A binder for this site on a pyridoxamine 5'-phosphate oxidase family protein had to meet a chemically mixed surface, where arginines and a lysine lay near an exposed tryptophan and glycine-containing loops. All structures and outcomes described here were computed predictions, and none was measured experimentally.

Target sequence: MSQHDSTDDTGTRGRPHTEDSYGIPASSQGLLPWGFVEETLAADRSYWVTTVRPDGQPHVRPTWGVCVDGTFHCGGGEKTRWVRNLASDPAIVVHRESADEVVIVEGQARRIDEETAEADLLERLDAAYERKYGVDHGTPFFAVEPSVVFAWRDYPDDATRWEFELENGNGDEDDTEDT

Starting binder: SKMNLKDLLAYLKDEYDEESYKGFKKAIAIKDDKKAEAALAKLHKEIKPSDAYHLVLLVLENSAPGGSLDPRLGRIFKQGYILAFGITEEQFDN

Backbone model:
Amino acid sequence: MSQHDSTDDTGTRGRPHTEDSYGIPASSQGLLPWGFVEETLAADRSYWVTTVRPDGQPHVRPTWGVCVDGTFHCGGGEKTRWVRNLASDPAIVVHRESADEVVIVEGQARRIDEETAEADLLERLDAAYERKYGVDHGTPFFAVEPSVVFAWRDYPDDATRWEFELENGNGDEDDTEDT
Amino acid sequence: SKMNLKDLLAYLKDEYDEESYKGFKKAIAIKDDKKAEAALAKLHKEIKPSDAYHLVLLVLENSAPGGSLDPRLGRIFKQGYILAFGITEEQFDN
Repeated sequence: MSQHDSTDDTGTRGRPHTEDSYGIPASSQGLLPWGFVEETLAADRSYWVTTVRPDGQPHVRPTWGVCVDGTFHCGGGEKTRWVRNLASDPAIVVHRESADEVVIVEGQARRIDEETAEADLLERLDAAYERKYGVDHGTPFFAVEPSVVFAWRDYPDDATRWEFELENGNGDEDDTEDT
Repeated sequence: SKMNLKDLLAYLKDEYDEESYKGFKKAIAIKDDKKAEAALAKLHKEIKPSDAYHLVLLVLENSAPGGSLDPRLGRIFKQGYILAFGITEEQFDN
């Protein structure tokens, strides 16, 4: 599924959707710039990744990651739980280690391998891993395409939310329950 | 130490598919150090450096300082370290 092409690659920026009692300012003054997210994800070395098991239970583990072409990428072995989870449900959450200076990326993982990669992307991903971790990584890689991103350094004053437009894939059956 | 072989096997069972888990379990049970390391090295051909790094951290963070490490955990650590850092066995041993 191709990513939409927009001059606003940073999505729509605003405040987290919370009750007023949490003290998050209504105004846009003090919002974090998207550059904070990009710089943080590029500079950190380990990230928590959450995926959905086939039975709906979450799985979480740390992994490595790099930013290439403005997008965060991770990778792992075909036989690991999280990579197998992504084969059945591409939903993923990636966040940094800190609970005080926070970046949370919610979105979908797009698999990148020899069959799907655009020109030279695999080489650039391995080069980014070599520069950052000292070793080529190899496929599969996953581009984390955001739907919602949260960040703050000084909660609640700078709490910031970005919302990205997602293309709905051809959904399987609507799994709705009226409760 | 805080981590023991039972904990490592439970982690591997949850983290890997059944075939890989059984391969790890079998390799870990080998008593001859050289044969065990060779079996683990073969299994590591299917493991990416980021996954190997996580195994190294798991062993390190759950080991007591100054305590002796179960040799079977030590072999997992060695093979994971070699892969995660892109070094040779000779470099590790030195």

The binder initially used two segments. Asp14 to Asp17 met the target's Arg53, His59, Arg61 and the stretch from Lys79 to Arg84. Binder residues Lys48 to His54, running from a loop into helix 4, lay against the target's Arg61, Pro62, Trp64 and the loops around Gly76 and His137.

Round 1 made the substitution K48L. The binder's Lys48 had rested against target Gly76 and His137 and hydrogen-bonded to the Thr139 backbone. Predicted binding was reduced, and the starting design remained the current lead. Leucine touched target Gly76, Gly77 and His137, but this packing apparently did not repay the lost hydrogen bond.

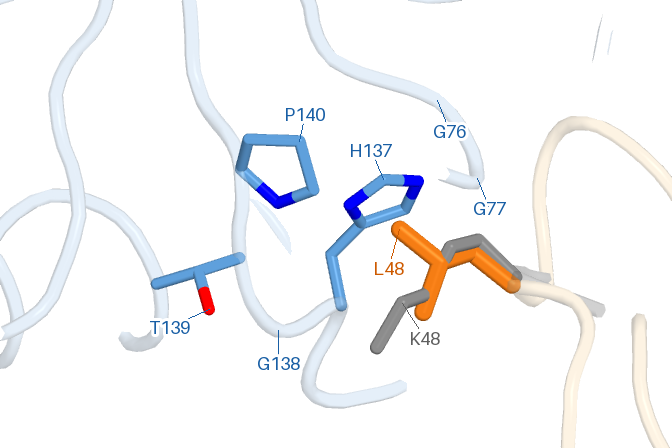
K48L is shown with the old side chain gray, the new one orange, and target residues, including Gly76, His137 and Thr139, blue. Dashes in these pictures mark polar contacts in a single prediction; the text counts only contacts that most of the models share.

In round 2, E15K reversed a charge in helix 1, where Glu15 had a hydrogen bond to target His59, a salt bridge to Arg61 and a backbone pairing with Arg81. The calculation strongly disfavored it. The variant could not be placed reliably, plausibly because lysine was repelled by the nearby target arginines.

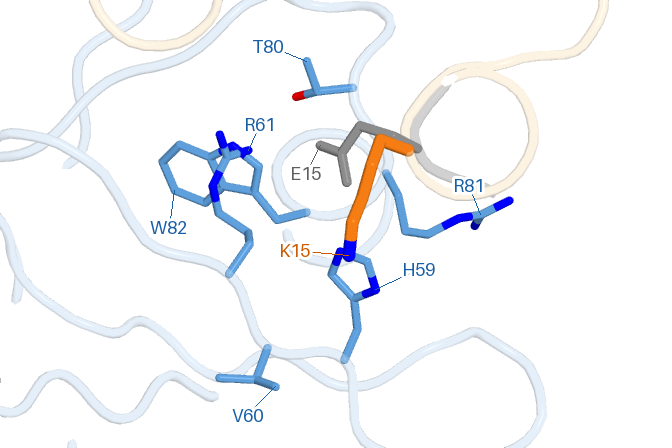
E15K is shown beside target His59, Arg61 and Arg81.

Round 3 tested D17W at a loop aspartate that paired with the backbone of target Lys79 and leaned on Lys79 and Arg84. The variant was a better predicted binder and became the current lead. Tryptophan kept both Lys79 contacts, and its broad ring may have suited the lysine's hydrocarbon stem. The benefit could also have been indirect, since binder Ser50 exchanged a hydrogen bond to target Gly75 for bonds to Thr63 and the Trp64 backbone.

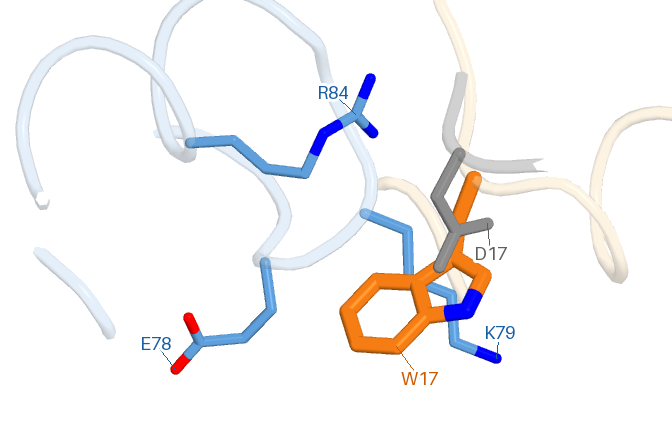
D17W is shown with target Glu78, Lys79 and Arg84.

Round 4 combined K48Q, P49E and Y81G. Binder Lys48 had contacted target Gly76, Gly77, His137 and Thr139, while the proline nestled against Trp64, Val135 and His137 and the helix 5 tyrosine only grazed Trp64. The predicted effect was strongly negative. No dependable binding arrangement emerged. Exchanging a rigid, nonpolar proline for a charge was one possible cause, but the three effects could not be separated.

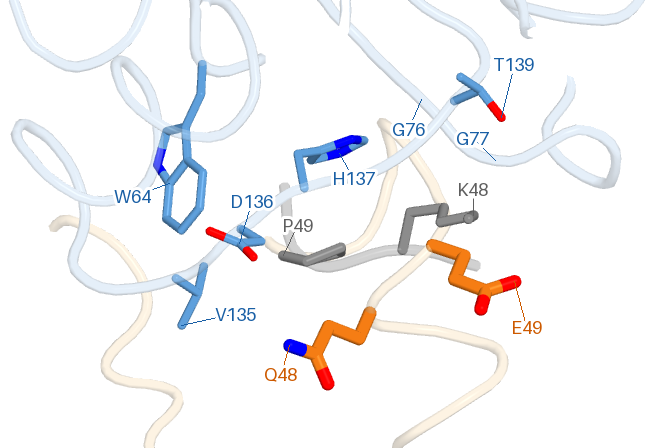
K48Q and P49E are laid onto the earlier design's pose, near target Trp64, Val135 and His137.

Round 5 introduced I47V, shortening a helix 3 side chain that lightly brushed target Gly76, Gly77 and Thr80. Predicted binding was essentially unchanged, and isoleucine was retained. Valine made a backbone-to-backbone hydrogen bond with target Gly77, and the missing carbon seemed to matter little.

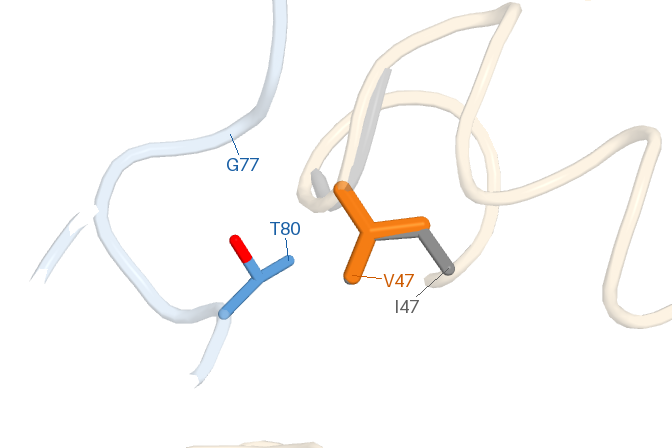
I47V is shown next to target Gly77 and Thr80.

In round 6, H54V replaced a helix 4 histidine that hydrogen-bonded to target Ser46 and lay across Pro62, Thr63 and Trp64. The substitution was expected to reduce affinity greatly and was not kept. Valine reached only Pro62, and binder Ser50 lost its bonds to target Thr63 and Trp64. The short, branched side chain probably covered too little of this surface.

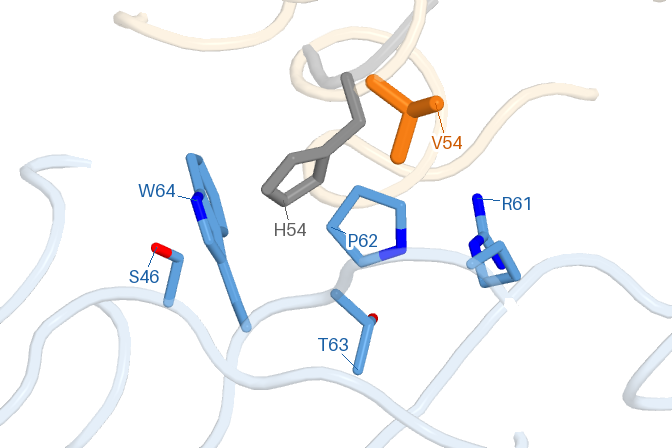
H54V is shown against target Ser46, Pro62, Thr63 and Trp64.

Round 7 brought together H44F, K48L and H54F. Binder His44, in helix 3, had no persistent target contact, the lysine still bonded to target Thr139, and the other histidine spanned target Ser46 and Pro62 to Trp64. Predicted binding was improved, and all three joined D17W in the current lead. Binder Phe44 likewise found no lasting partner, Leu48 lay on target Gly76, Gly77 and His137, and the ring at position 54 covered the histidine's whole patch. The salt bridge from binder Glu15 to target Arg61 disappeared. Because K48L alone had been unfavorable, the ring's packing was a plausible source of the gain, although no variant isolated it.

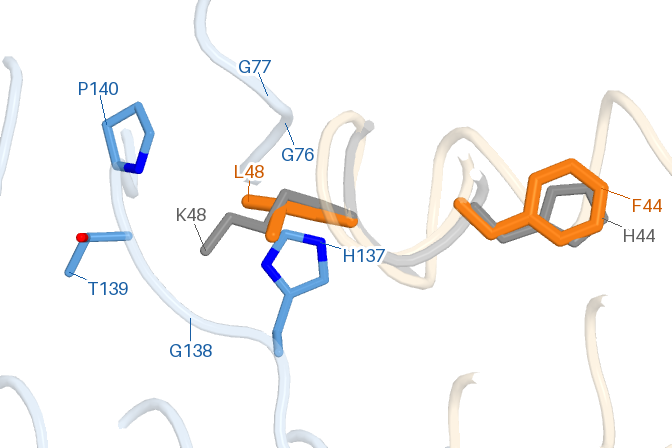
K48L and H44F are shown with target Gly76, Gly77 and His137 to Pro140.

Round 8 applied F54E to the phenylalanine now resting on target Ser46, Pro62, Thr63 and Trp64. This gave a much poorer predicted binder, and the ring stayed. Glutamate hydrogen-bonded to Ser46 but packed only against Pro62. As with valine, binder Ser50 lost its bonds to target Thr63 and Trp64, suggesting that broad coverage mattered more than a polar link to Ser46.

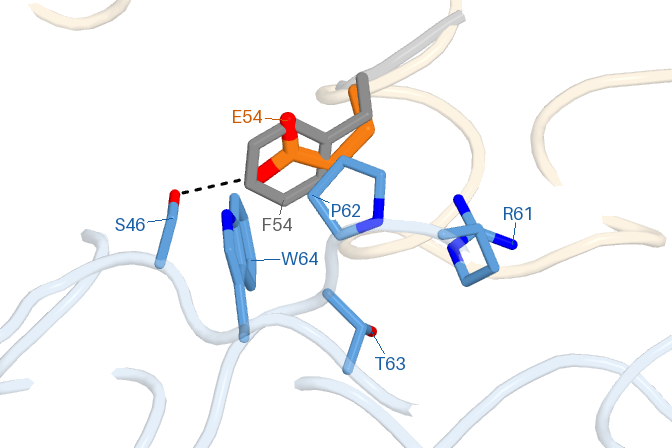
F54E is shown with target Ser46 and Arg61 to Trp64.

Round 9 comprised S20T, S50N and Y53W. Binder Ser20, in helix 2, had skimmed target Lys79. In helix 4, Ser50 had hydrogen-bonded to target Thr63, Trp64 and His137, and the tyrosine had leaned on Trp64. The set was heavily disfavored by the calculation. Threonine made no stable contact, tryptophan still met Trp64, and asparagine kept the Thr63 bond and Trp64 packing but lost the other hydrogen bonds. Crowding at position 50 or 53 might have been responsible.

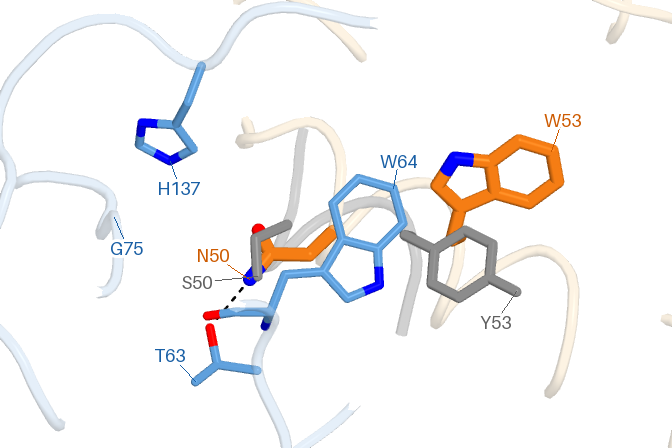
S50N and Y53W are shown near target Thr63, Trp64, Gly75 and His137.

In round 10, A64S altered a binder loop alanine with no regular partner on the target. The predicted effect was about neutral, and the current lead stood. Serine also stayed out of contact, so its hydroxyl presumably had nothing to add.

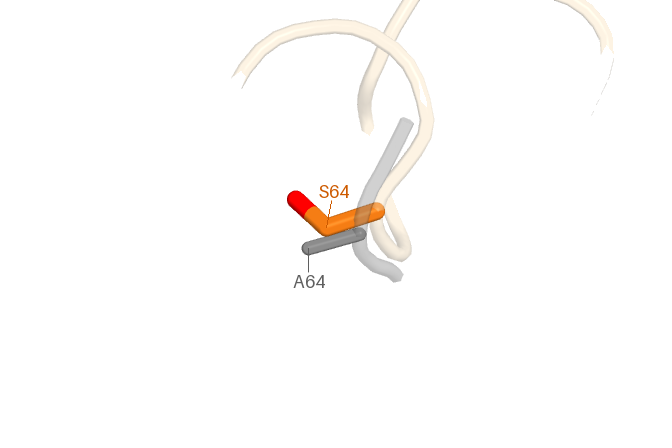
A64S is shown with no target residue close enough to be drawn.

Round 11 joined E15N, S20Y and S50Y. The glutamate had engaged target His59 and Arg81, binder Ser20 had scarcely reached target Lys79, and binder Ser50 had bonded to target Thr63, Trp64 and His137. Predicted binding was sharply reduced. The modelled complex was too uncertain for contacts to be assigned. Lost negative charge at position 15 and a bulky ring at position 50 were both reasonable suspects.

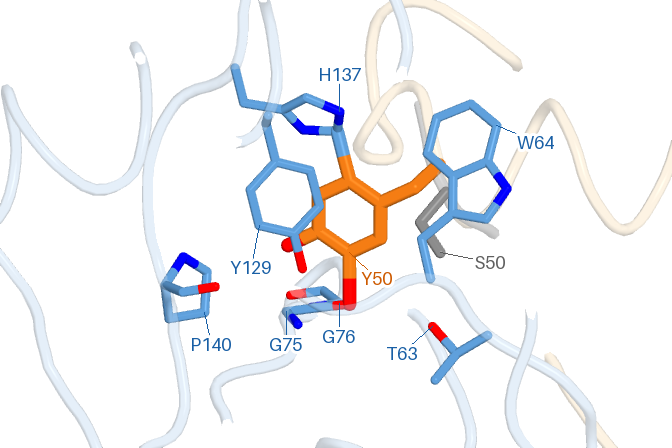
S50Y is shown among target Thr63, Trp64, Tyr129 and His137.

Round 12 examined D51L in helix 4, where Asp51 formed a salt bridge with target Arg61, hydrogen-bonded to Trp82 and touched Thr80. The predicted effect was large and negative. Leucine retained only the Thr80 contact. Although similar in shape, it lacked the carboxylate that this polar spot appeared to need, and a restored bridge from binder Glu15 to target Arg61 did not compensate.

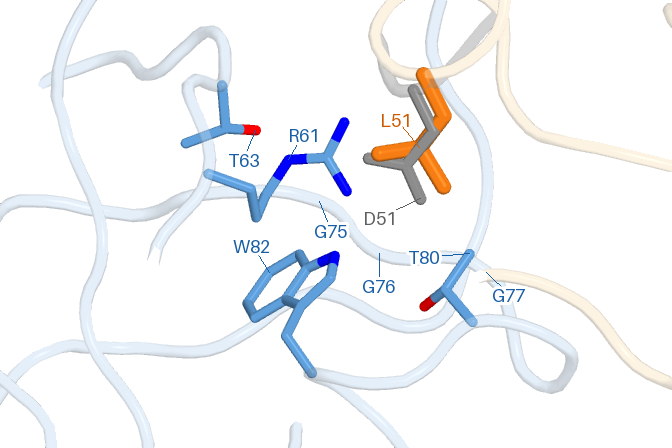
D51L is shown beside target Arg61, Thr80 and Trp82.

Round 13 grouped E46Q, S50A and D51L. Binder Glu46, in helix 3, had made only glancing contact with target Gly77, whereas the serine and aspartate held polar links to target Arg61, Thr63, Trp64, Trp82 and His137. The variant was a far poorer predicted binder. It adopted no trustworthy position on the target. D51L alone had been very costly, and removing the serine hydroxyl may have compounded that loss.

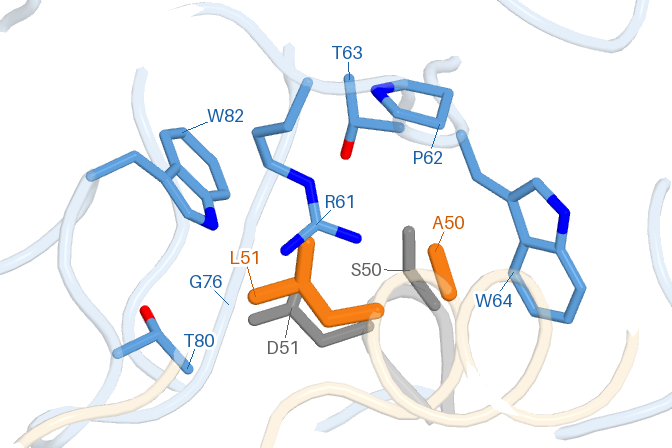
D51L and S50A are laid onto the earlier design's pose, near target Arg61, Thr63, Trp64 and Trp82.

In round 14, I47R replaced the isoleucine, which by then packed against target Thr80 and paired with the Gly77 backbone. The substitution was expected to reduce affinity and was dropped. Arginine held no consistent contact, and binder Trp17 lost its backbone bond to target Lys79. A long, positive side chain probably fitted this basic region less well than compact isoleucine or valine.

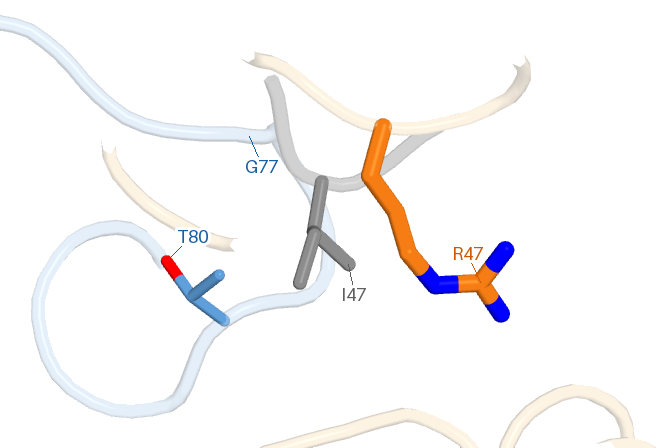
I47R is shown with target Gly77 and Thr80.

Round 15 made P49H at the start of helix 4, where proline sat against target Trp64, Val135 and His137. The calculation disfavored it by a wide margin. Histidine kept Trp64 and Val135 and bonded to the Asp136 backbone, but lost His137, while binder Ile47 lost its hold on target Gly77 and Thr80. Proline's rigid ring may have both filled this patch and shaped the preceding loop.

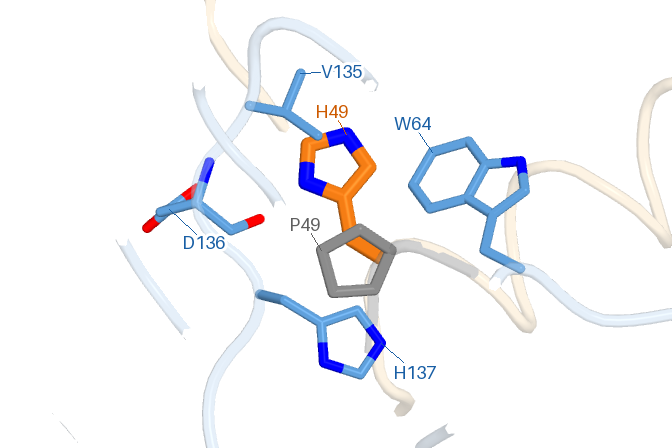
P49H is shown against target Trp64, Val135, Asp136 and His137.

The best design overall came from round 7 and carried D17W, H44F, K48L and H54F. It was a far better predicted binder than the starting design, with a confidently modelled interface.

Final binder: SKMNLKDLLAYLKDEYWEESYKGFKKAIAIKDDKKAEAALAKLFKEILPSDAYFLVLLVLENSAPGGSLDPRLGRIFKQGYILAFGITEEQFDN

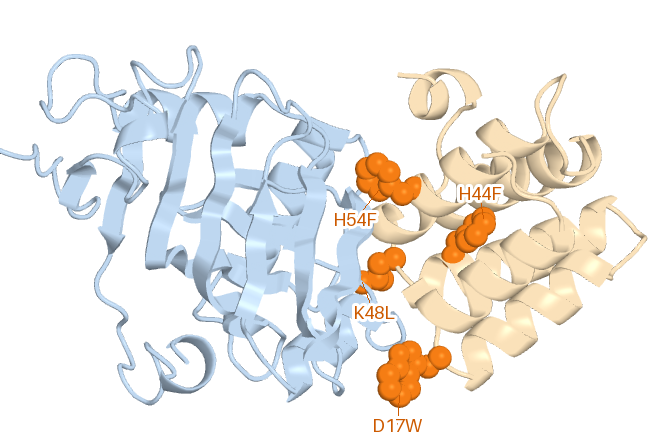
The whole final complex is shown with the target pale blue, the binder pale orange and side chains that differ from the start as orange spheres.

For this target, the predictions favored an interface centered on the binder's helix 4. This meant proline at 49 against target Trp64, Val135 and His137, aspartate at 51 for Arg61 and Trp82, and an aromatic ring at 54 across Pro62 to Trp64. A small hydrogen-bonding serine at 50 also appeared preferred, although it was only ever changed alongside other residues. In the other binder segment, the favored design had acidic residues at 14 and 15, facing target Arg53, His59 and Arg81, and tryptophan at 17 against Lys79. Position 47 suited a compact hydrophobic residue, while leucine at 48 was favored only in combination. The predictions argued against positive charge at 15 or 47, histidine at 49, a nonpolar replacement at 51, and short or acidic side chains at 54.